The starting design is an 89-residue helical minibinder against a Prevotellaceae protein annotated as an MHC class I antigen, possibly a single domain of it. No experiment was done: the structures and all effects on binding are computed.

Target: MNTTENRTSIARYIWRIFQHSVIPLSWGICFASVRTLSNGTEFHVQGFKMTGYVRVEYDEGSDTFTVTLTPDENQGNRKIIENVYLDNLISVIDGNVEYCENYETRVRQWLRKQAV

Starting design: NKKKIKKQLKKLKKKFKKLFKLVQNADDDDDEEEREEVAELAEELEEELFKLLSSGSFRSYLVENGEGADEYQELIRRMIRFIRRRRRR

Folding the sequences together gives this model.
């Protein structure tokens, strides 16, 4: 299951999931970094909780996703989250990359620094 | 098509800056009527942004337009974080 067409289909499926929510747009995705993998996709994010790579891979046998979070060099340890389901994929990534306690305060402070 | 998207983004940018200023004033004044007015304007902005984000041509613009697109990607990120700041998720 490693044809170019099959890899593209799985990656497109994952990105279609993302485009049906505004939440991923807050993760600071570098769209130039998006890669198609044999069973998923990988992209760089700049979230409040992690700056680094998010890899999402589909396991056909279990019908689940595996999310691998790889912080940039010297910014933390890799984290692997298995058995992620379609309906909580975004919330799992969001909770590890972006959403934090006191989110309103964190956003307010961040926006003031952005001179907007 | 790119021209149209840029015009829509510039229009949203103006609305967002106005809304952000109104939010700051409402927070500073601690005025419930001002906060309700801001919430209505924020809802309108969210609807406009969501319609734009549902467009296939807009999505292509964000991922394929290297030079200059970073500014609009960052604008969208700011708007989404702003919208999410009052939501518990």
């Amino acid at each position: 299951m490693n044809t170019t067409e099959n890899r593209t289909s799985i990656a497109r499926y994952i990105w279609r999931i993302f485009q049906h929510s505004v939440i991923p747009l807050s993760w600071g995705i570098c769209f130039a970094s998006v890669r198609t993998l044999s069973n998923g996709t990988e992209f760089h994010v700049q979230g409040f909780k992690m700056t680094g790579y998010v890899r999402v891979e589909y396991d056909e046998g279990s019908d689940t996703f595996t999310v691998t979070l790889t912080p940039d060099e010297n910014q933390g340890n890799r984290k692997i989250i298995e058995n992620v389901y379609l309906d909580n994929l975004i919330s799992v990534i969001d909770g590890n990359v972006e959403y934090c306690e006191n989110y309103e305060t964190r956003v307010r402070q961040w926006l003031r620094k952005q001179a907007v | 098509n790119k021209k149209k998207i840029k015009k829509q983004l510039k229009k949203l940018k103006k609305k967002f800056k106005k809304l952000f200023k109104l939010v700051q004033n409402a927070d500073d004044d601690d005025d419930e009527e001002e906060r309700e007015e801001v919430a209505e304007l924020a809802e309108e902005l969210e609807e406009e942004l969501f319609k734009l984000l549902s467009s296939g041509s807009f999505r292509s613009y964000l991922v394929e337009n290297g030079e200059g697109a970073d500014e609009y990607q960052e604008l969208i990120r700011r708007m989404i974080r702003f919208i999410r700041r009052r939501r518990r998720r």

The binder's fourth helix lies across the target from Val22 and Leu25 to Trp110 and Leu111, forming salt bridges with target Asp94 and Glu98. Its other helices reach target Gln19, Val22, Leu25, Phe31 and Leu111. Every replacement is made in the binder, on the template, meaning the best design so far.

## Trial 1

Binder Leu53 rests against target Leu25, and binder Val63 against target Phe31. Is L53V/V63S predicted to be affinity-enhancing, affinity-reducing or affinity-neutral?

Result: Affinity-neutral in the model, so the template stays. Val53 still reaches target Leu25, while Ser63 has no lasting contact. The original contact at 63 probably contributes little.

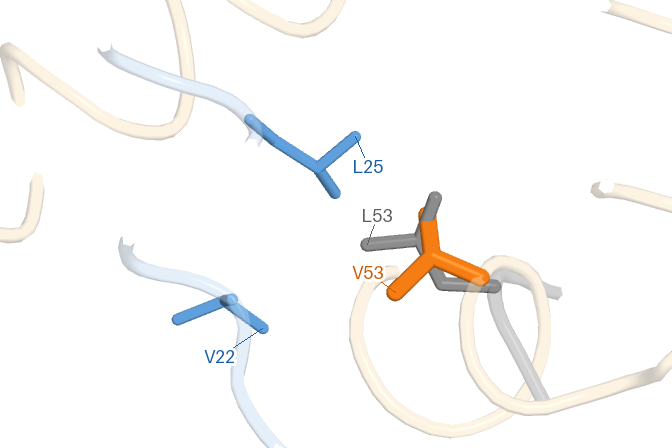
L53V near target Val22 and Leu25, with the old side chain gray, the new one orange and target residues blue. Each close-up shows one of several predicted models, with close polar atoms joined by dashes; the text counts only contacts that most of the models share.

## Trial 2

Binder Phe20 meets target Leu111, and the backbone of binder Arg88 hydrogen-bonds to target Tyr99. Where is F20Y/R88Y predicted to land relative to the template?

Result: On par, and it is not adopted. Tyr20 keeps target Leu111 and adds Val116, but Tyr88 loses the hydrogen bond. Gains and losses may cancel.

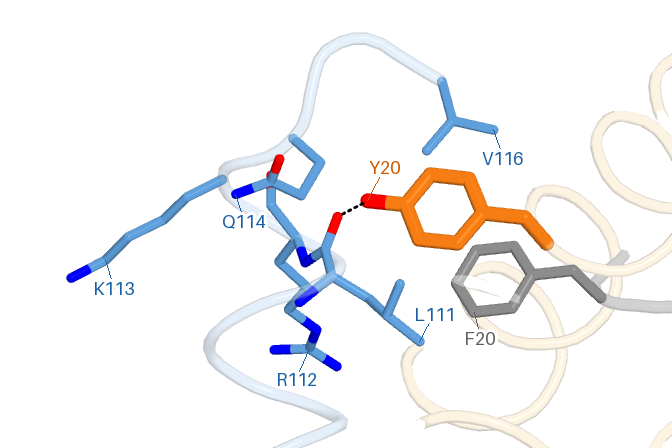
F20Y near target Leu111 and Val116.

## Trial 3

Binder Leu9 is off the interface, Arg59 touches target Gln19, and Val63 touches target Phe31. Would L9M/R59Y/V63I be expected to outcompete the template?

Result: Yes, plausibly, and it becomes the template. Tyr59 nestles among target Trp15, Phe18, Gln19, Leu25 and Phe31, while Ile63 meets target Trp15 and Val34. Met9 stays uninvolved. This largely hydrophobic patch probably suits an aromatic ring better than a charge, though no replacement is tested alone.

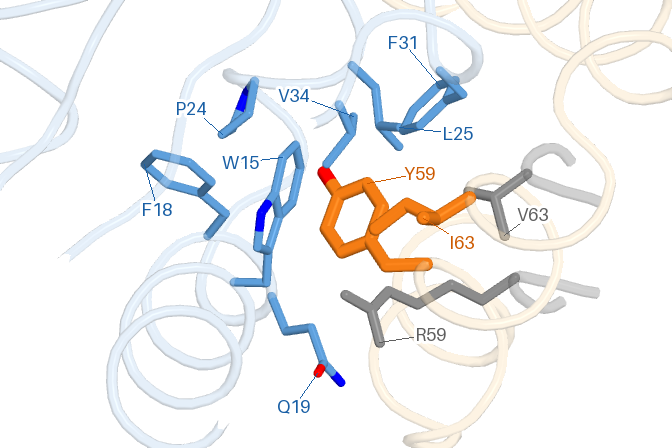
R59Y and V63I with target Trp15, Phe18, Gln19, Leu25, Phe31 and Val34.

## Trial 4

Binder Gly56 grazes target Gln19, and Arg86 has no partner. Binder Arg84 touches target Ile23 and Tyr103, hydrogen-bonds to Ser26 and pairs with Asp94. How would you categorise the predicted effect of G56K/R84N/R86K?

Result: Affinity-reducing, by prediction, so the template stays. The short, neutral Asn84 loses the hydrogen bond and salt bridge, and Lys56 brings a positive charge near target Arg16. Either could outweigh Lys86's new contact with target Glu104.

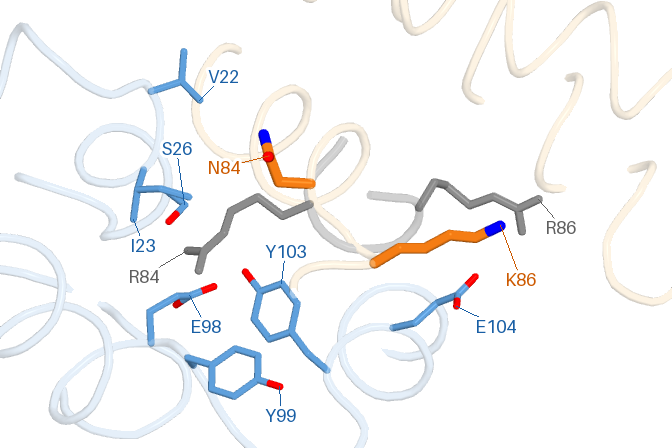
R84N and R86K with target Ile23, Ser26, Tyr103 and Glu104.

## Trial 5

Binder Ile80 sits against target Val22, Leu25 and Ser26, and binder Phe82 against target Leu111. Where does the model place I80V/F82I relative to the template?

Result: Above it, making this the new template. Both smaller side chains keep the same partners. Binder Leu49 now reaches target Val22 and Leu25, and binder Gln73 shifts a hydrogen bond from the backbone of target Leu25 to that of Gly28. Less bulk may let the helices settle more snugly.

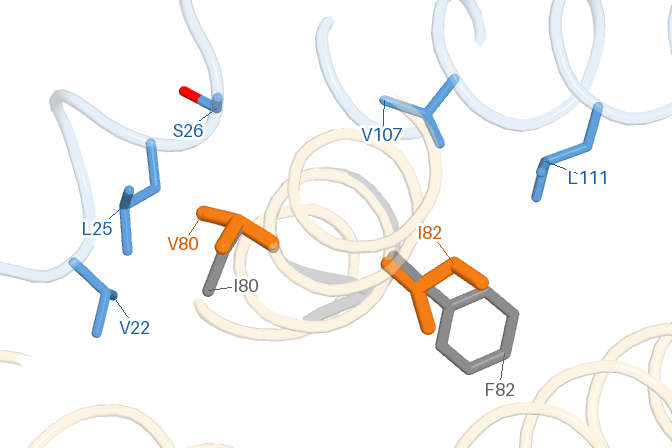
I80V and F82I with target Val22, Leu25, Ser26 and Leu111.

## Trial 6

Binder Phe50 touches target His20 and Val22, and binder Ile76 touches target Leu25. Binder Arg77 lies along target Ser26 and Gly28 and hydrogen-bonds to Gln46. Is F50L/I76Q/R77N predicted to outcompete the template?

Result: No, it would plausibly lose by a wide margin, and is dropped. Leu50 and Gln76 only brush the target, and Asn77 loses contact. Hydrophobic packing and hydrogen bonds disappear together, so the blame cannot be divided.

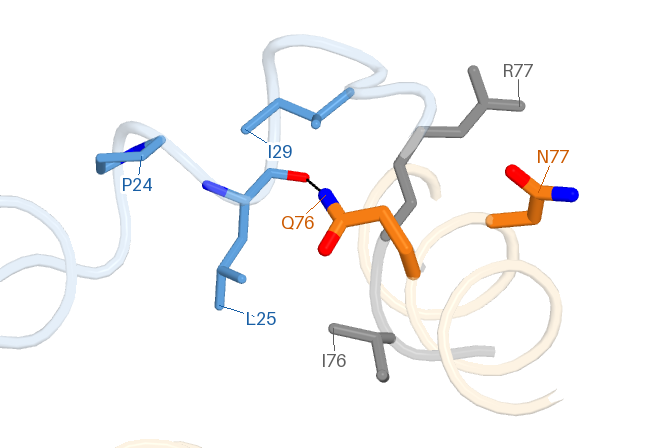
R77N and I76Q with target Pro24, Leu25 and Ile29.

## Trial 7

Binder Phe20 touches target Leu111, Leu49 touches target Val22 and Leu25, and Ala69 skims target Phe31. Which predicted affinity category fits F20Y/L49F/A69I?

Result: Affinity-reducing in the model; the template stands. Tyr20 keeps its partner and Ile69 engages target Phe31, but Phe49 loses target Val22, and binder Gln73 loses its hydrogen bonds to the target backbone. Since Tyr20 seemed tolerated earlier, added bulk at 49 or 69 is the likelier cause.

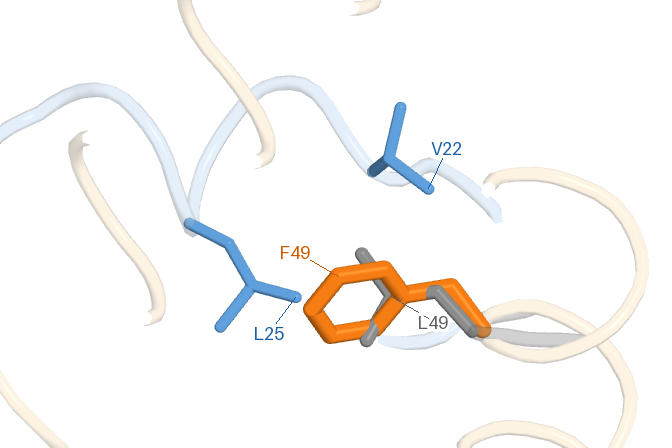
L49F with target Val22 and Leu25.

## Trial 8

Binder Ile76 contacts target Leu25, Arg77 bonds to target Gln46, and Arg89 is free. Where should I76Q/R77H/R89L land against the template in the prediction?

Result: Far below it, and it is discarded. The binder shifts, Gln76 moves to target Phe31, His77 only grazes target Gln114, and Leu89 remains free. Histidine probably lacks arginine's reach, but the change at 76 could also be responsible.

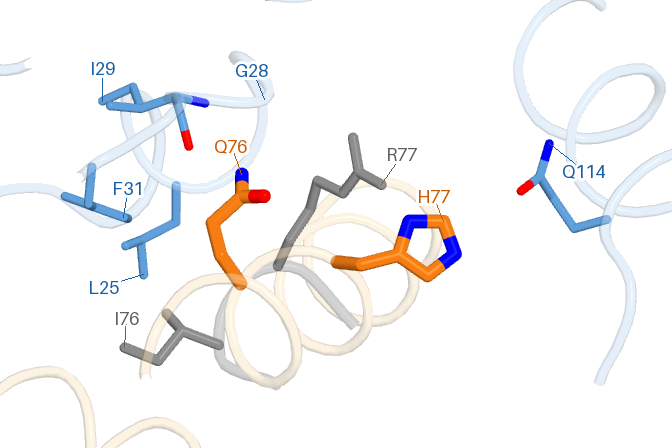
R77H and I76Q with target Leu25, Gly28, Phe31 and Gln114.

## Trial 9

Binder Ser60 has no regular partner, while Ile76 leans on target Leu25. Would S60E/I76Q beat the template in the model?

Result: No, it is predicted to lose heavily and is not kept. Glu60 forms a salt bridge with target Arg12, but Gln76 leaves target Leu25 and the binder moves. Arg77 is unchanged here, which raises suspicion of the polar residue at 76.

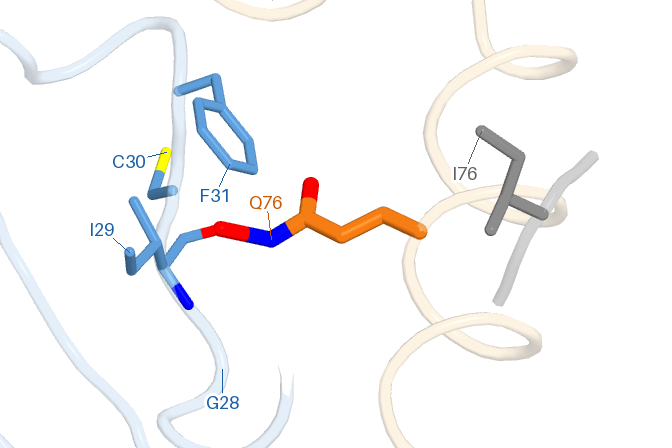
I76Q with target Gly28, Ile29, Cys30 and Phe31.

## Trial 10

Binder Gln24 brushes target Ala115, and binder Arg77 meets target Ser26, Gly28 and Gln46. Is Q24E/R77N expected to enhance affinity, reduce it or leave it unchanged?

Result: Strongly affinity-reducing, as modelled; the template stays. Neither new residue holds the target, and the binder shifts even with Ile76 present. As Gln24 was marginal, losing Arg77's hydrogen bonds is the more likely explanation.

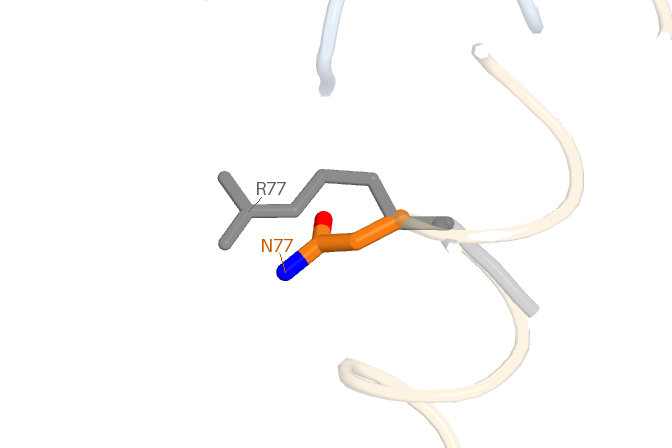
Close-up of the binder's R77N replacement.

## Trial 11

Binder Phe58 skims target Leu25. Binder Arg81 lies against target Phe48, Val107 and Trp110 and pairs with Glu98, while binder Arg84 bonds to target Ser26 and Asp94. Where is F58W/R81A/R84Y predicted to rank against the template?

Result: Far below it, so it is set aside. Trp58 finds no partner, Ala81 keeps only target Val107, and Tyr84 rests on target Val22 and Ile23. Both salt bridges vanish, and new ones from binder Arg85 and Arg88 apparently cannot compensate.

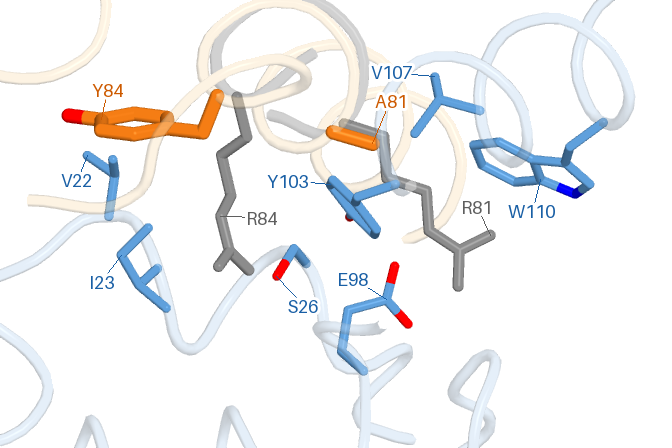
R81A and R84Y with target Val22, Ile23, Glu98, Val107 and Trp110.

## Trial 12

Binder Lys2 is away from the interface, and Ile76 touches target Leu25. Would K2D/I76Q be expected to outcompete the template?

Result: No, it would plausibly lose badly, and the template remains. Gln76 hydrogen-bonds to the backbone of target Leu25, yet the binder shifts and its Leu49 loses target Val22 and Leu25. With Asp2 also out of contact, this is the clearest suggestion that 76 needs a hydrophobic side chain.

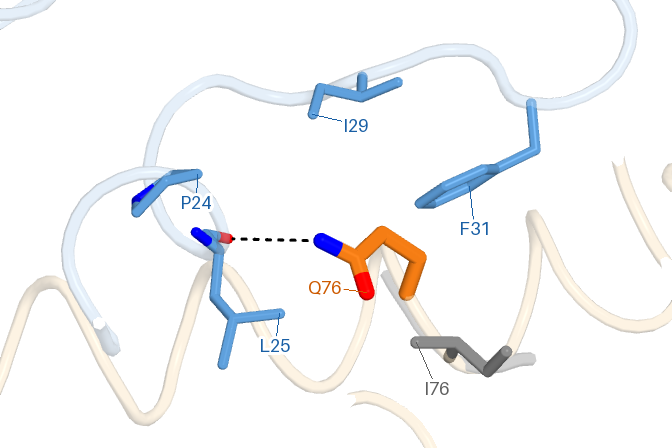
I76Q with target Pro24, Leu25, Ile29 and Phe31.

## Trial 13

Binder Gly56 lightly touches target Gln19, as binder Phe58 does target Leu25. How would you categorise the modelled effect of G56A/F58D on affinity?

Result: Strongly affinity-reducing, by prediction, and it is dropped. Ala56 makes no contact and Asp58 grazes target Gln19. These small contact changes do not explain the drop; the loop glycine or Phe58 may support the binder's own fold.

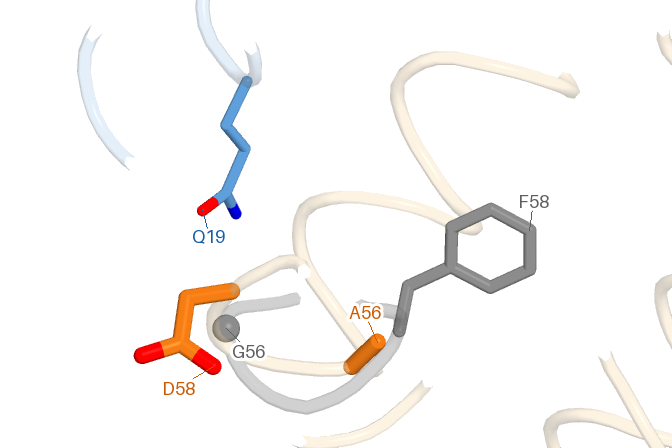
G56A and F58D with target Gln19.

## Trial 14

Binder Ser54 skims target Gln19, and binder Ile82 sits against target Leu111. Where does the model put S54D/I82S relative to the template?

Result: Below it, so nothing carries forward. Asp54 loses contact, and Ser82 only brushes target Val107 and Leu111. Serine is probably too small and polar to cover the leucine as isoleucine or phenylalanine does.

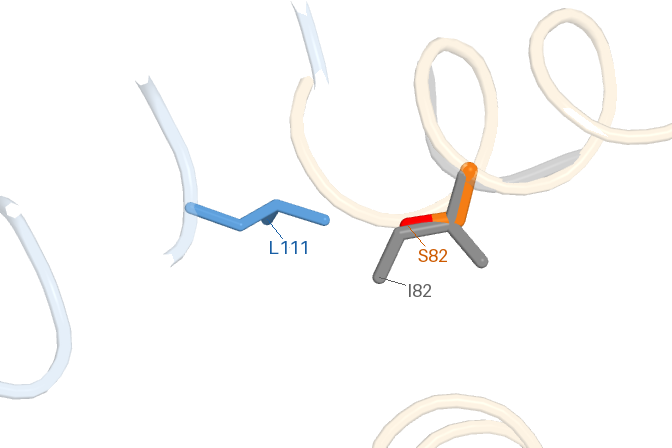
I82S with target Leu111.

## Trial 15

Binder Phe20 meets target Leu111, and binder Arg88 now only grazes target Tyr99. Is F20H/R88K expected to outcompete the template?

Result: Plausibly not; they look evenly matched, and the template stays. His20 moves to target Val116, and the backbone of Lys88 hydrogen-bonds to target Tyr99. As in trial 2, both positions seem tolerant.

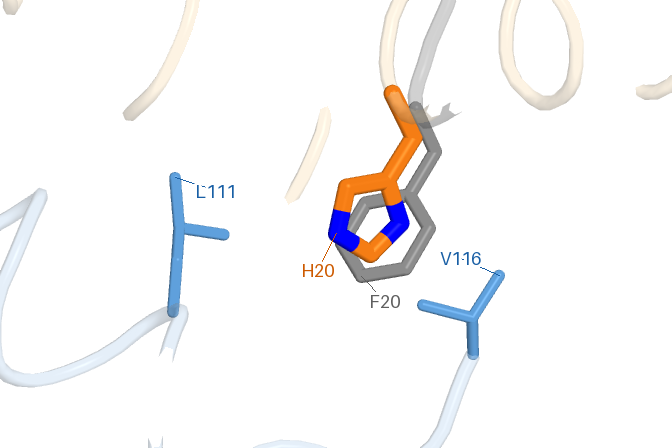
F20H with target Leu111 and Val116.

## Trial 16

Binder Leu53 touches target Gln19, Ser21, Val22 and Leu25. Binder Leu62 meets target Phe31, and Glu74 skims target Trp110 and Gln114. Which predicted affinity category fits L53P/L62A/E74P?

Result: Strongly affinity-reducing in the model, and it is not kept. Ala62 still touches target Phe31, but neither proline holds the target. Both fall within helices, where proline disrupts backbone hydrogen bonding, so distortion may compound the lost packing.

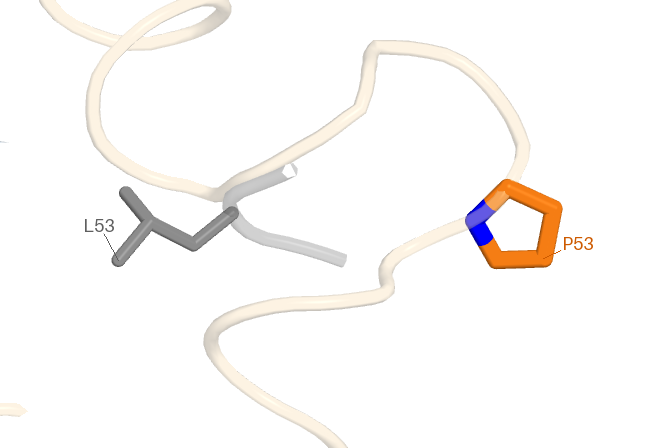
Close-up of the binder's L53P replacement.

## Trial 17

Binder Asp27 touches target Arg108, and binder Tyr59 occupies the patch around target Trp15, Phe18 and Phe31. Where is D27L/Y59S predicted to land relative to the template?

Result: Below it, leaving the template unchanged. The binder docks differently, with Leu27 against target Ala11, Trp15 and Val34 to Thr36, and Ser59 faintly touching target Leu111 and Ala115. Losing the ring may release the original pose, or the new leucine may favor another.

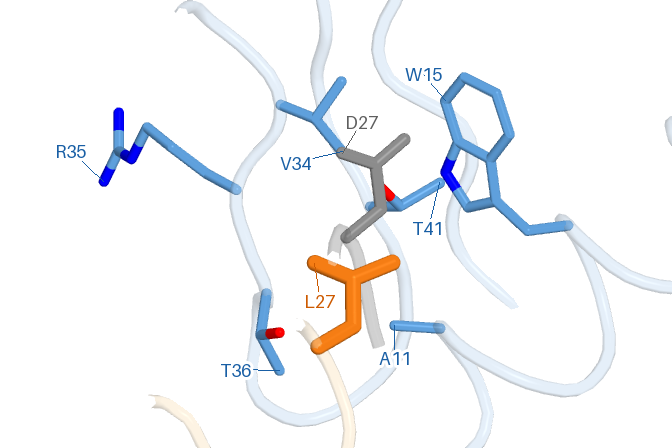
D27L with target Ala11, Trp15, Val34, Arg35 and Thr36.

## What the target wants

The best design is the one from trial 5, carrying L9M/R59Y/V63I/I80V/F82I. It is predicted to bind far better than the start, with a confidently modelled interface.

Final design: NKKKIKKQMKKLKKKFKKLFKLVQNADDDDDEEEREEVAELAEELEEELFKLLSSGSFYSYLIENGEGADEYQELIRRMVRIIRRRRRR

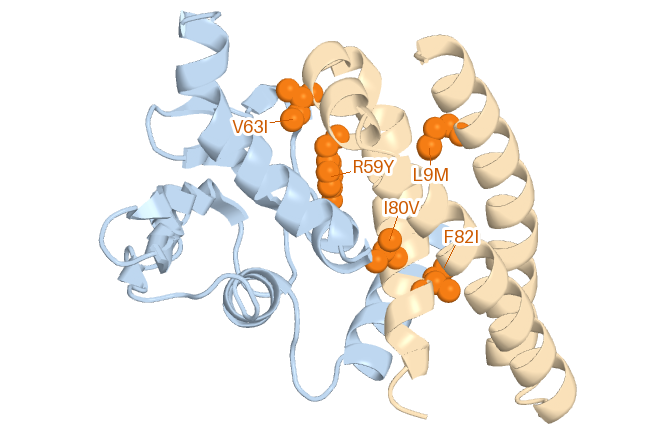
The final complex, with the target pale blue, the binder pale orange and side chains that differ from the start as orange spheres.

The predictions favor hydrophobic cover for target Val22 and Leu25, supplied by binder Leu49, Phe50, Leu53, Ile76 and Val80. They favor an aromatic ring at binder 59, beside Ile63, for the patch around target Trp15, and a moderately sized hydrophobic residue at 82 for target Leu111. Long, positive arginines suit binder 77, 81 and 84, reaching target Gln46, Glu98 and Asp94 respectively. Binder positions 20 and 88 appear more forgiving.

Because the replacements came in groups, individual effects remain inferences. Still, the predictions argue against polar residues at binder 76 or 82, replacing those arginines, extra bulk at 49 and 69 together, prolines within helices, and disturbing Gly56 and Phe58.